The target is a DUF433 domain-containing protein from a Caldilineaceae bacterium.

Target sequence: MSIKPYKIIETAIGPMISESRTSVYDVLISQQEGEEFDSICVIHNLRPLQVRVALEYIEAHRAELEAELPGILARKAENERYHRAIAAERAQRPVVMTPARHAFYELLAKRREGNGPNGPYHPG

Starting minibinder sequence: MARRRFSRRGRRRYIAKKIIERLVELISFNPEYAKEYFPDFSPEEIEDIVERLLEAYDYLMSQ

All structures and effects on binding described here come from computational prediction, not from laboratory measurement.

Taken on its own, R52L appears to favor binding in the prediction. In the binder's third helix, R52 lies against target R101, F104 and Y105, putting two positive charges close together. Leucine keeps the contact with F104, and binder E51 gains a salt bridge to target R101, although binder F41 loses touch with target A100. The likely benefit is that a nonpolar side chain suits the aromatic ring while removing the repulsion. This variant becomes the parent sequence, the basis for further swaps.

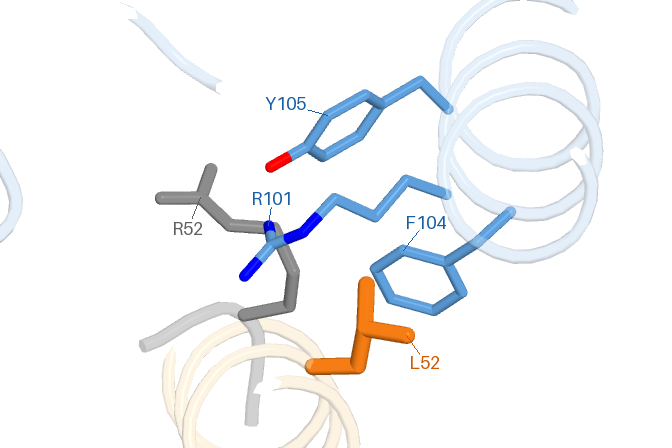
R52L beside target R101, F104 and Y105, with the old side chain in gray, the new one in orange and target residues in blue. In every panel, a dashed line is a polar contact in that particular model; the discussion ignores those that don't recur across predictions.

I15R/E36Y/Y59F makes predicted binding much weaker. In the parent sequence, I15 in the first helix rests on target I43, E36 in the second grazes target R21, and Y59 in the third lies along target R111 and R112. The variant cannot be placed reliably. A charge against I43 could be costly, but the three swaps cannot be separated.

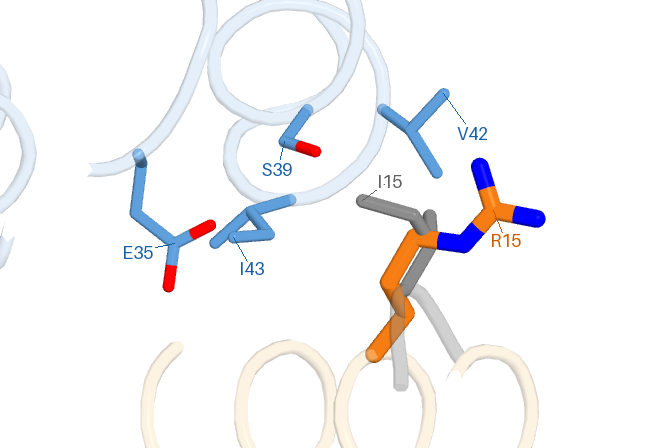
I15R with target E35, S39, V42 and I43.

The V50Y/E55D/Y59F variant probably binds less strongly, according to the model. All three positions are in the third helix: V50 has no consistent partner, E55 touches target Y105, and Y59 meets target R111 and R112. With the variant's position uncertain, no one swap can be blamed.

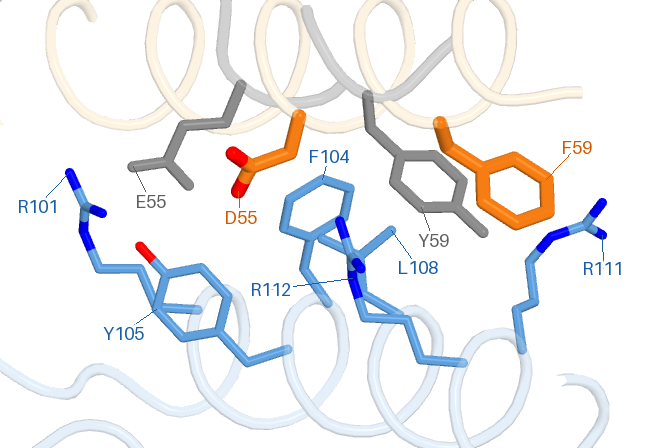
Y59F and E55D laid onto the parent's pose, near target R101, F104, Y105, L108, R111 and R112.

By itself, E55L is predicted to be roughly binding-neutral. The side chain exchanges its contact with target Y105 for one with F104, and binder R22 gains contact with target I43. Trading one aromatic neighbor for another seems to bring no net advantage, and E55 stays.

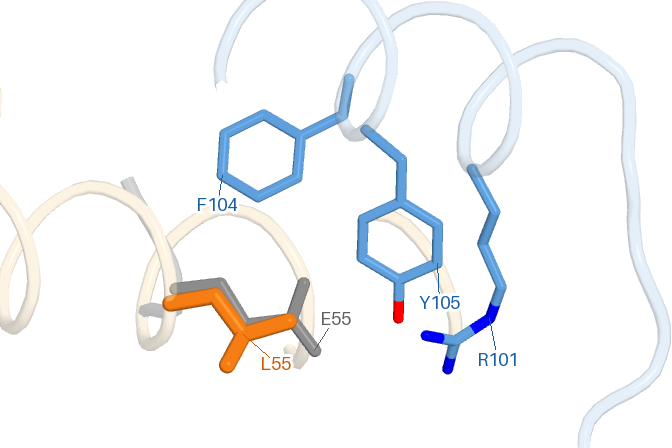
E55L with target R101, F104 and Y105.

N30T makes computed binding weaker. N30, in the loop between the binder's first two helices, only brushes target N79 and H83, and the variant has no dependable placement. Such light contacts explain little, though a branched threonine may suit the turn less well than asparagine.

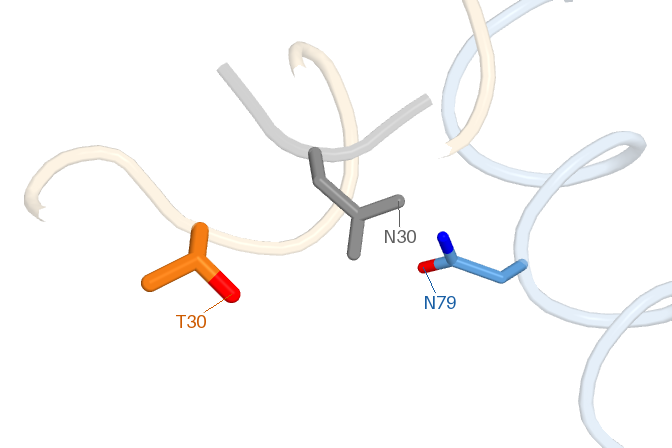
N30T laid onto the parent's pose, beside target N79.

The V50Y variant is expected to bind far less strongly. V50 has no lasting target contact to lose, yet with tyrosine the model settles on no clear binding mode. The large ring may be hard to accommodate in this particular sequence.

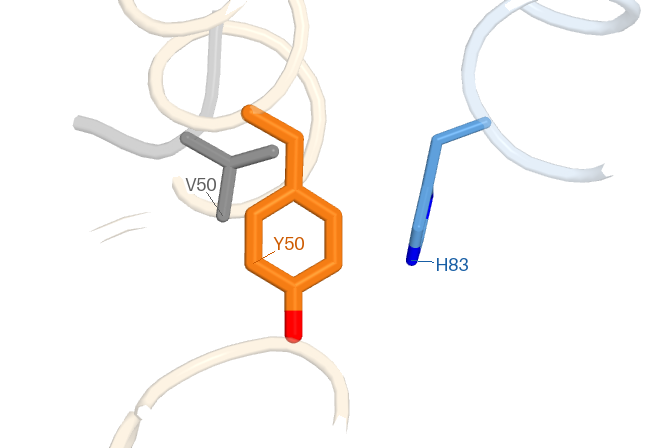
V50Y beside target H83.

Taken together, S28V/E36Y/V50Y appears to favor binding in the model. The binder shifts, and Y50 now lies against target H83, R84 and A87. Late in the first helix, where S28 only skimmed target H83, V28 rests against that residue and hydrogen-bonds to it through the backbone. Y36 gives up the glutamate's faint contact with target R21 and finds no steady partner.

Elsewhere, binder Y33 gains a hydrogen bond to the backbone of target R21, and binder E47 one to target H83. Binder I19 leaves target V42, while binder R22 loses close contact with target D26 but escapes the like charge of target K76. Since V50Y alone fares badly, its effect evidently depends on one or both companions, perhaps because the shifted pose makes room for the ring. All three swaps enter the parent sequence.

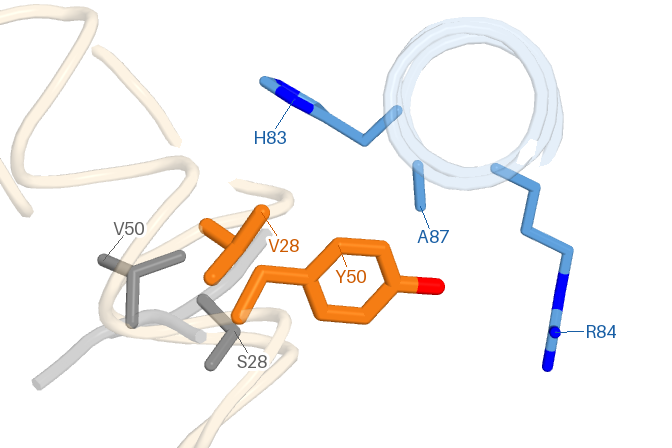
V50Y and S28V with target H83, R84 and A87.

E25R makes predicted binding much weaker. E25, in the first helix, forms a salt bridge with target K76, and the arginine variant cannot be docked with confidence. Replacing an attraction with a like charge plausibly contributes, at least in this parent sequence.

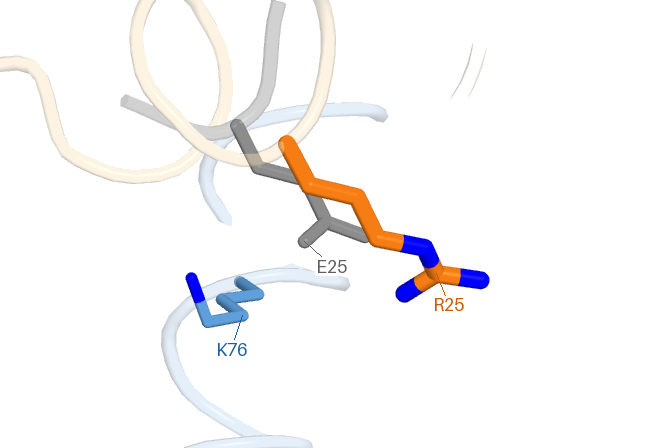
E25R beside target K76.

The R22Y/E25Q/F29K variant probably binds far less strongly, as computed. It alters a well-connected face of the first helix. R22 hydrogen-bonds to target T22 and H44 and pairs with D26; E25 pairs with target K76; and F29 covers target N79, E80 and H83. No reliable complex emerges. Both ion pairs and an aromatic ring are removed together, so their separate worth is unknown.

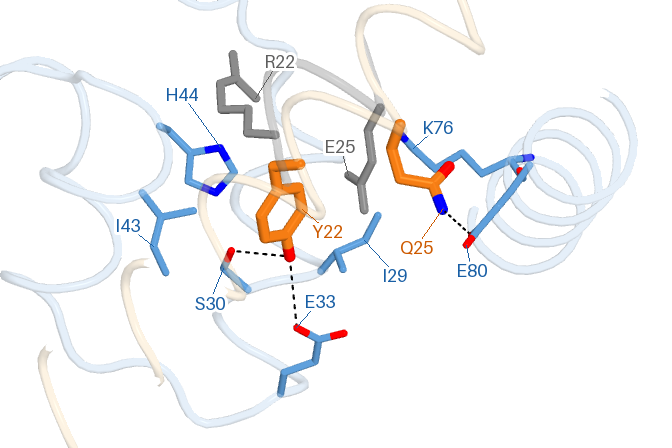
R22Y and E25Q among target residues including E33, I43, H44, K76 and E80.

Taken on its own, I19V appears to disfavor binding strongly in the prediction. I19, in the first helix, touches target I43, whereas the shorter valine meets V42 and the binder shifts. Binder I15 also loses target I43, V28 loses its hold on target H83, and R22 moves near the positive target K76. Binder P31 picks up H83, apparently too little to compensate. One methylene group thus seems to help position the whole helix.

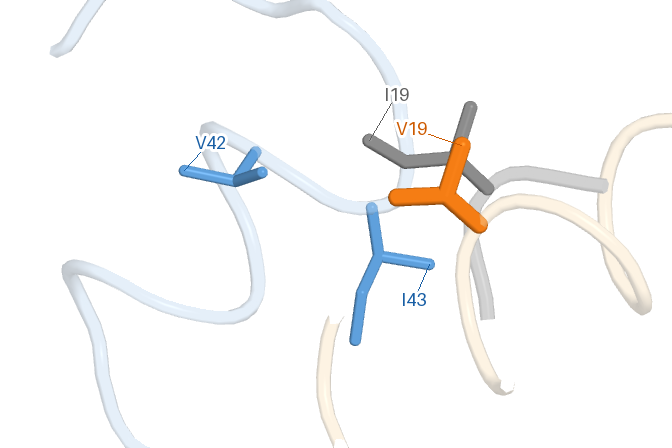
I19V with target V42 and I43.

E47Y makes modelled binding much weaker. E47, in the third helix, hydrogen-bonds to target H83 and lies against H83, I86 and R90. Tyrosine keeps most of this, but binder Y50 loses its contact with target H83, and binder Y33 its hydrogen bond to target R21. Like charges also approach, binder R22 toward target K76 and binder E25 toward target D26. The cost may come from these disturbances and from losing a negative charge near target R90.

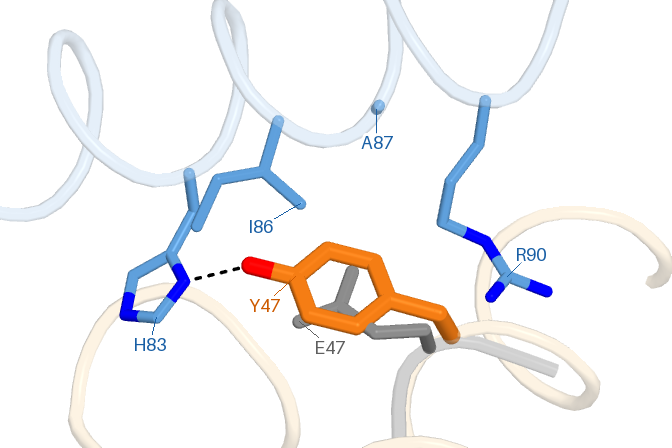
E47Y with target H83, I86, A87 and R90.

The K18L variant is predicted to bind far less strongly, and its placement is unresolved. K18, in the first helix, does two jobs: its amino group pairs with target E33 while its side chain rests on target I43. Leucine can offer nonpolar contact but no salt bridge, which suggests that the charge matters.

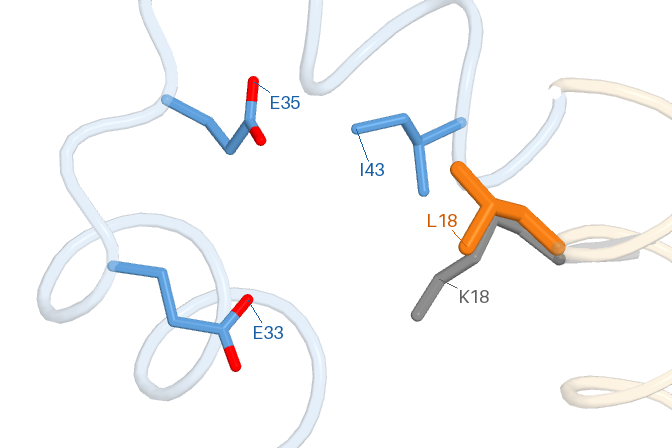
K18L with target E33, E35 and I43.

On its own, Y37M appears to disfavor computed binding strongly. Y37, in the second helix, lies against target R21, while methionine finds no stable partner. The binder shifts, pulling its I15 from target I43 and its V28 from target H83, and bringing like charges together as with E47Y. A flat ring may brace against the arginine in a way that a flexible chain cannot.

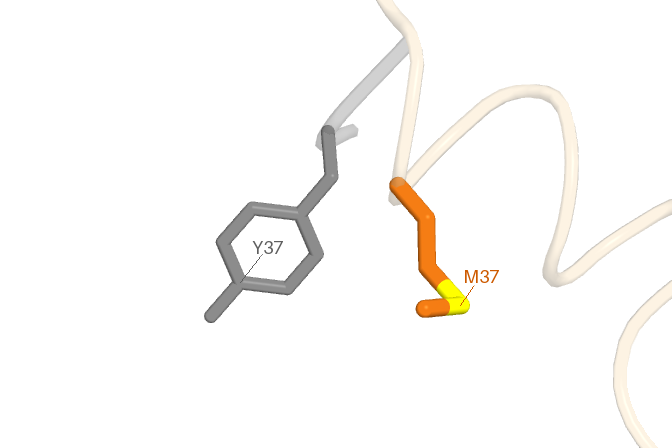
Y37M, with the old binder laid onto the new pose and no target residue close enough to be drawn.

K18Y/Y37E/Y59D makes predicted binding much weaker, leaving no trustworthy pose. It removes the lysine that pairs with target E33, the ring against target R21, and the ring that now rests on target L108. The result agrees with the single swaps at binder positions 18 and 37 but says little about Y59D itself.

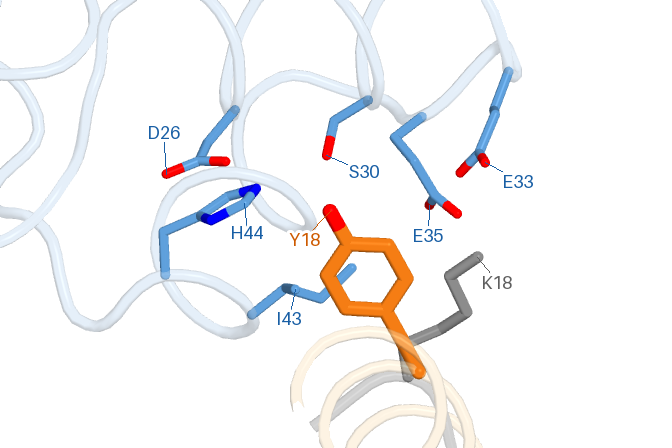
K18Y laid onto the parent's pose, with nearby target residues including E33, E35, I43 and H44.

The E47K variant is expected to bind far less strongly, and the model cannot position it with confidence. In place of the glutamate that hydrogen-bonds to target H83, it puts a positive charge beside target R90. Together with E47Y, this suggests that the site prefers an acidic side chain.

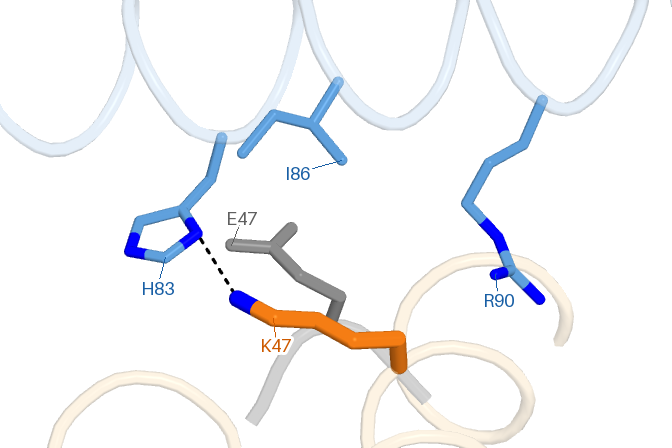
E47K with target H83, I86 and R90.

Taken alone, E25K appears to disfavor binding strongly in the model. Like arginine, lysine cannot keep the salt bridge to target K76, and no clear pose is found. The matching results point to charge more than shape as the difficulty in this parent sequence.

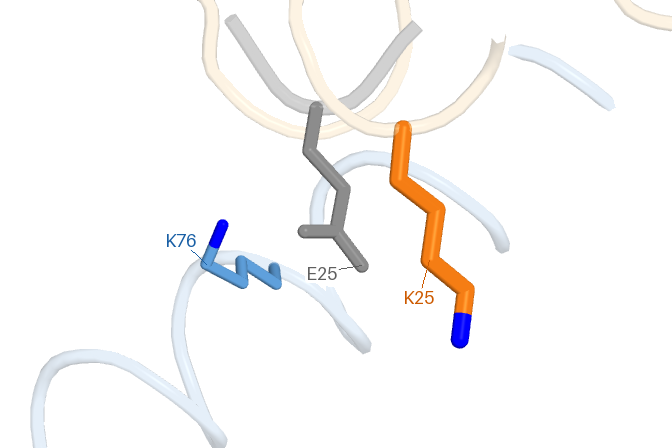
E25K beside target K76.

L54E makes predicted binding stronger. In the current pose, L54 in the third helix has no regular contact with the target, and glutamate only just reaches target R84. No salt bridge appears, so the contacts do not fully explain the gain. A negative charge may simply suit this arginine-rich surface better than an unused nonpolar group. L54E joins the parent sequence.

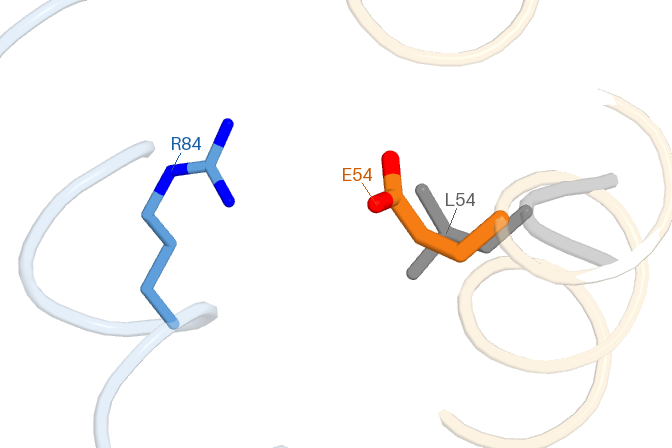
L54E beside target R84.

The E25R/E44D/Y59F variant probably binds far less strongly, by the model's estimate. It reverses the charge facing target K76, shortens the third-helix glutamate that pairs with target R90, and removes the hydroxyl from the ring lying on target L108 and R111. The variant's position is too uncertain to show which change matters most.

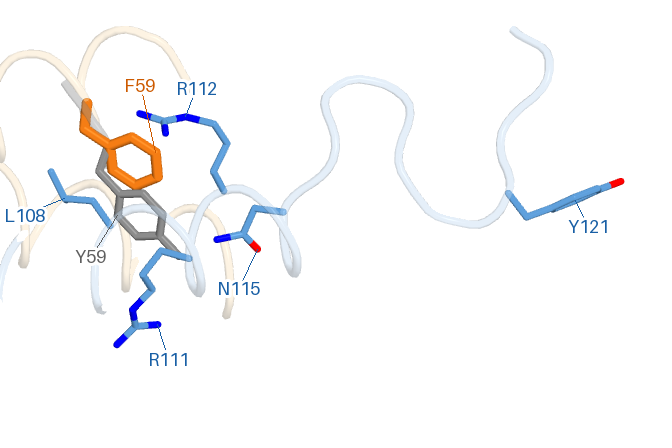
Y59F with target L108, R111, R112, N115 and Y121.

Taken together, K17L/E25R/Y59F is predicted to be about binding-neutral. Binder position 17, in the first helix, has no steady target contact with either side chain. R25 loses the salt bridge but still lies against target K76. F59 keeps target L108 and R111 and adds R112, while binder Q63 gains a hydrogen bond to target N115. E25R is therefore tolerable in some settings, although the contacts do not establish what offsets it here. The parent sequence is retained.

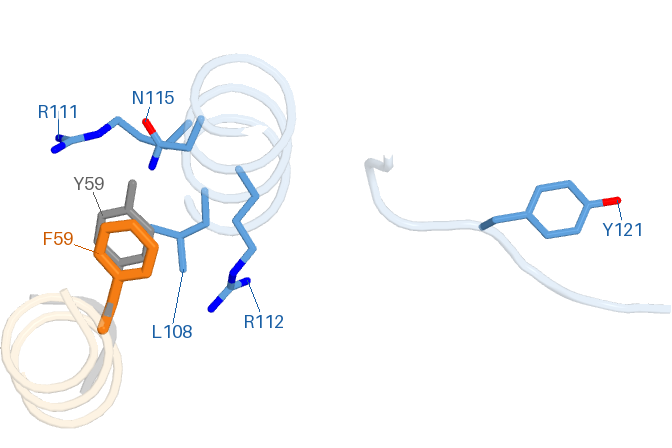
Y59F in the K17L/E25R/Y59F variant, with target L108, R111, R112, N115 and Y121.

The best design overall carries S28V/E36Y/V50Y/R52L/L54E. It has a confidently modelled interface and is predicted to bind much more strongly than the starting minibinder.

Final sequence: MARRRFSRRGRRRYIAKKIIERLVELIVFNPEYAKYYFPDFSPEEIEDIYELLEEAYDYLMSQ

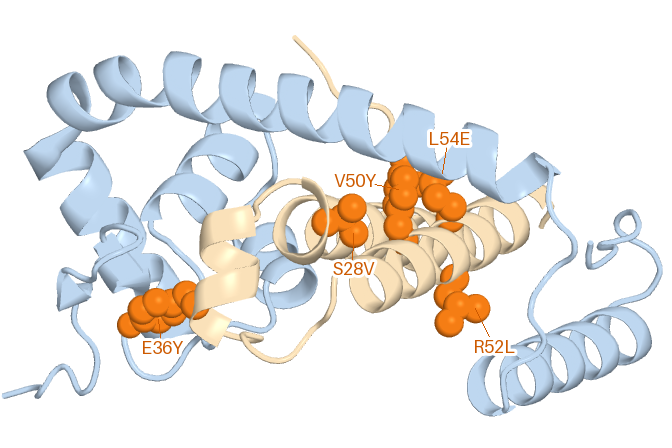
The final complex, with the target in pale blue, the binder in pale orange and the side chains that differ from the start as orange spheres.

Along the binder's first helix, the predictions favor isoleucine at 19, with I15 beside it against target I43, and lysine at 18 to pair with target E33. Binder R22 supplies hydrogen bonds to target T22 and H44, though it is never tested alone. Glutamate at 25 is the safest partner for target K76, and asparagine is preferred to threonine in the following loop. The second helix calls for an aromatic ring at 37, which in the final model meets target I13, M16 and R21.

Around target H83, the predictions favor binder V28 and Y50, introduced as a set with Y36, alongside F29 and the hydrogen-bonding E47. The rest of the third helix faces a positive surface with nonpolar patches. It suits glutamates at 44, 51 and 54, near target R90, R101 and R84, with leucine at 52 against target F104 and an aromatic ring at 59 on target L108 and R111.

The changes to avoid, as modelled, are shortening binder I19, removing the charge of K18 or the ring of Y37, replacing E47 with tyrosine or lysine, and placing a positive charge at 52. A positive residue at 25 or a tyrosine at 50 is unfavorable as a lone swap, and each must be judged together with the changes that accompany it.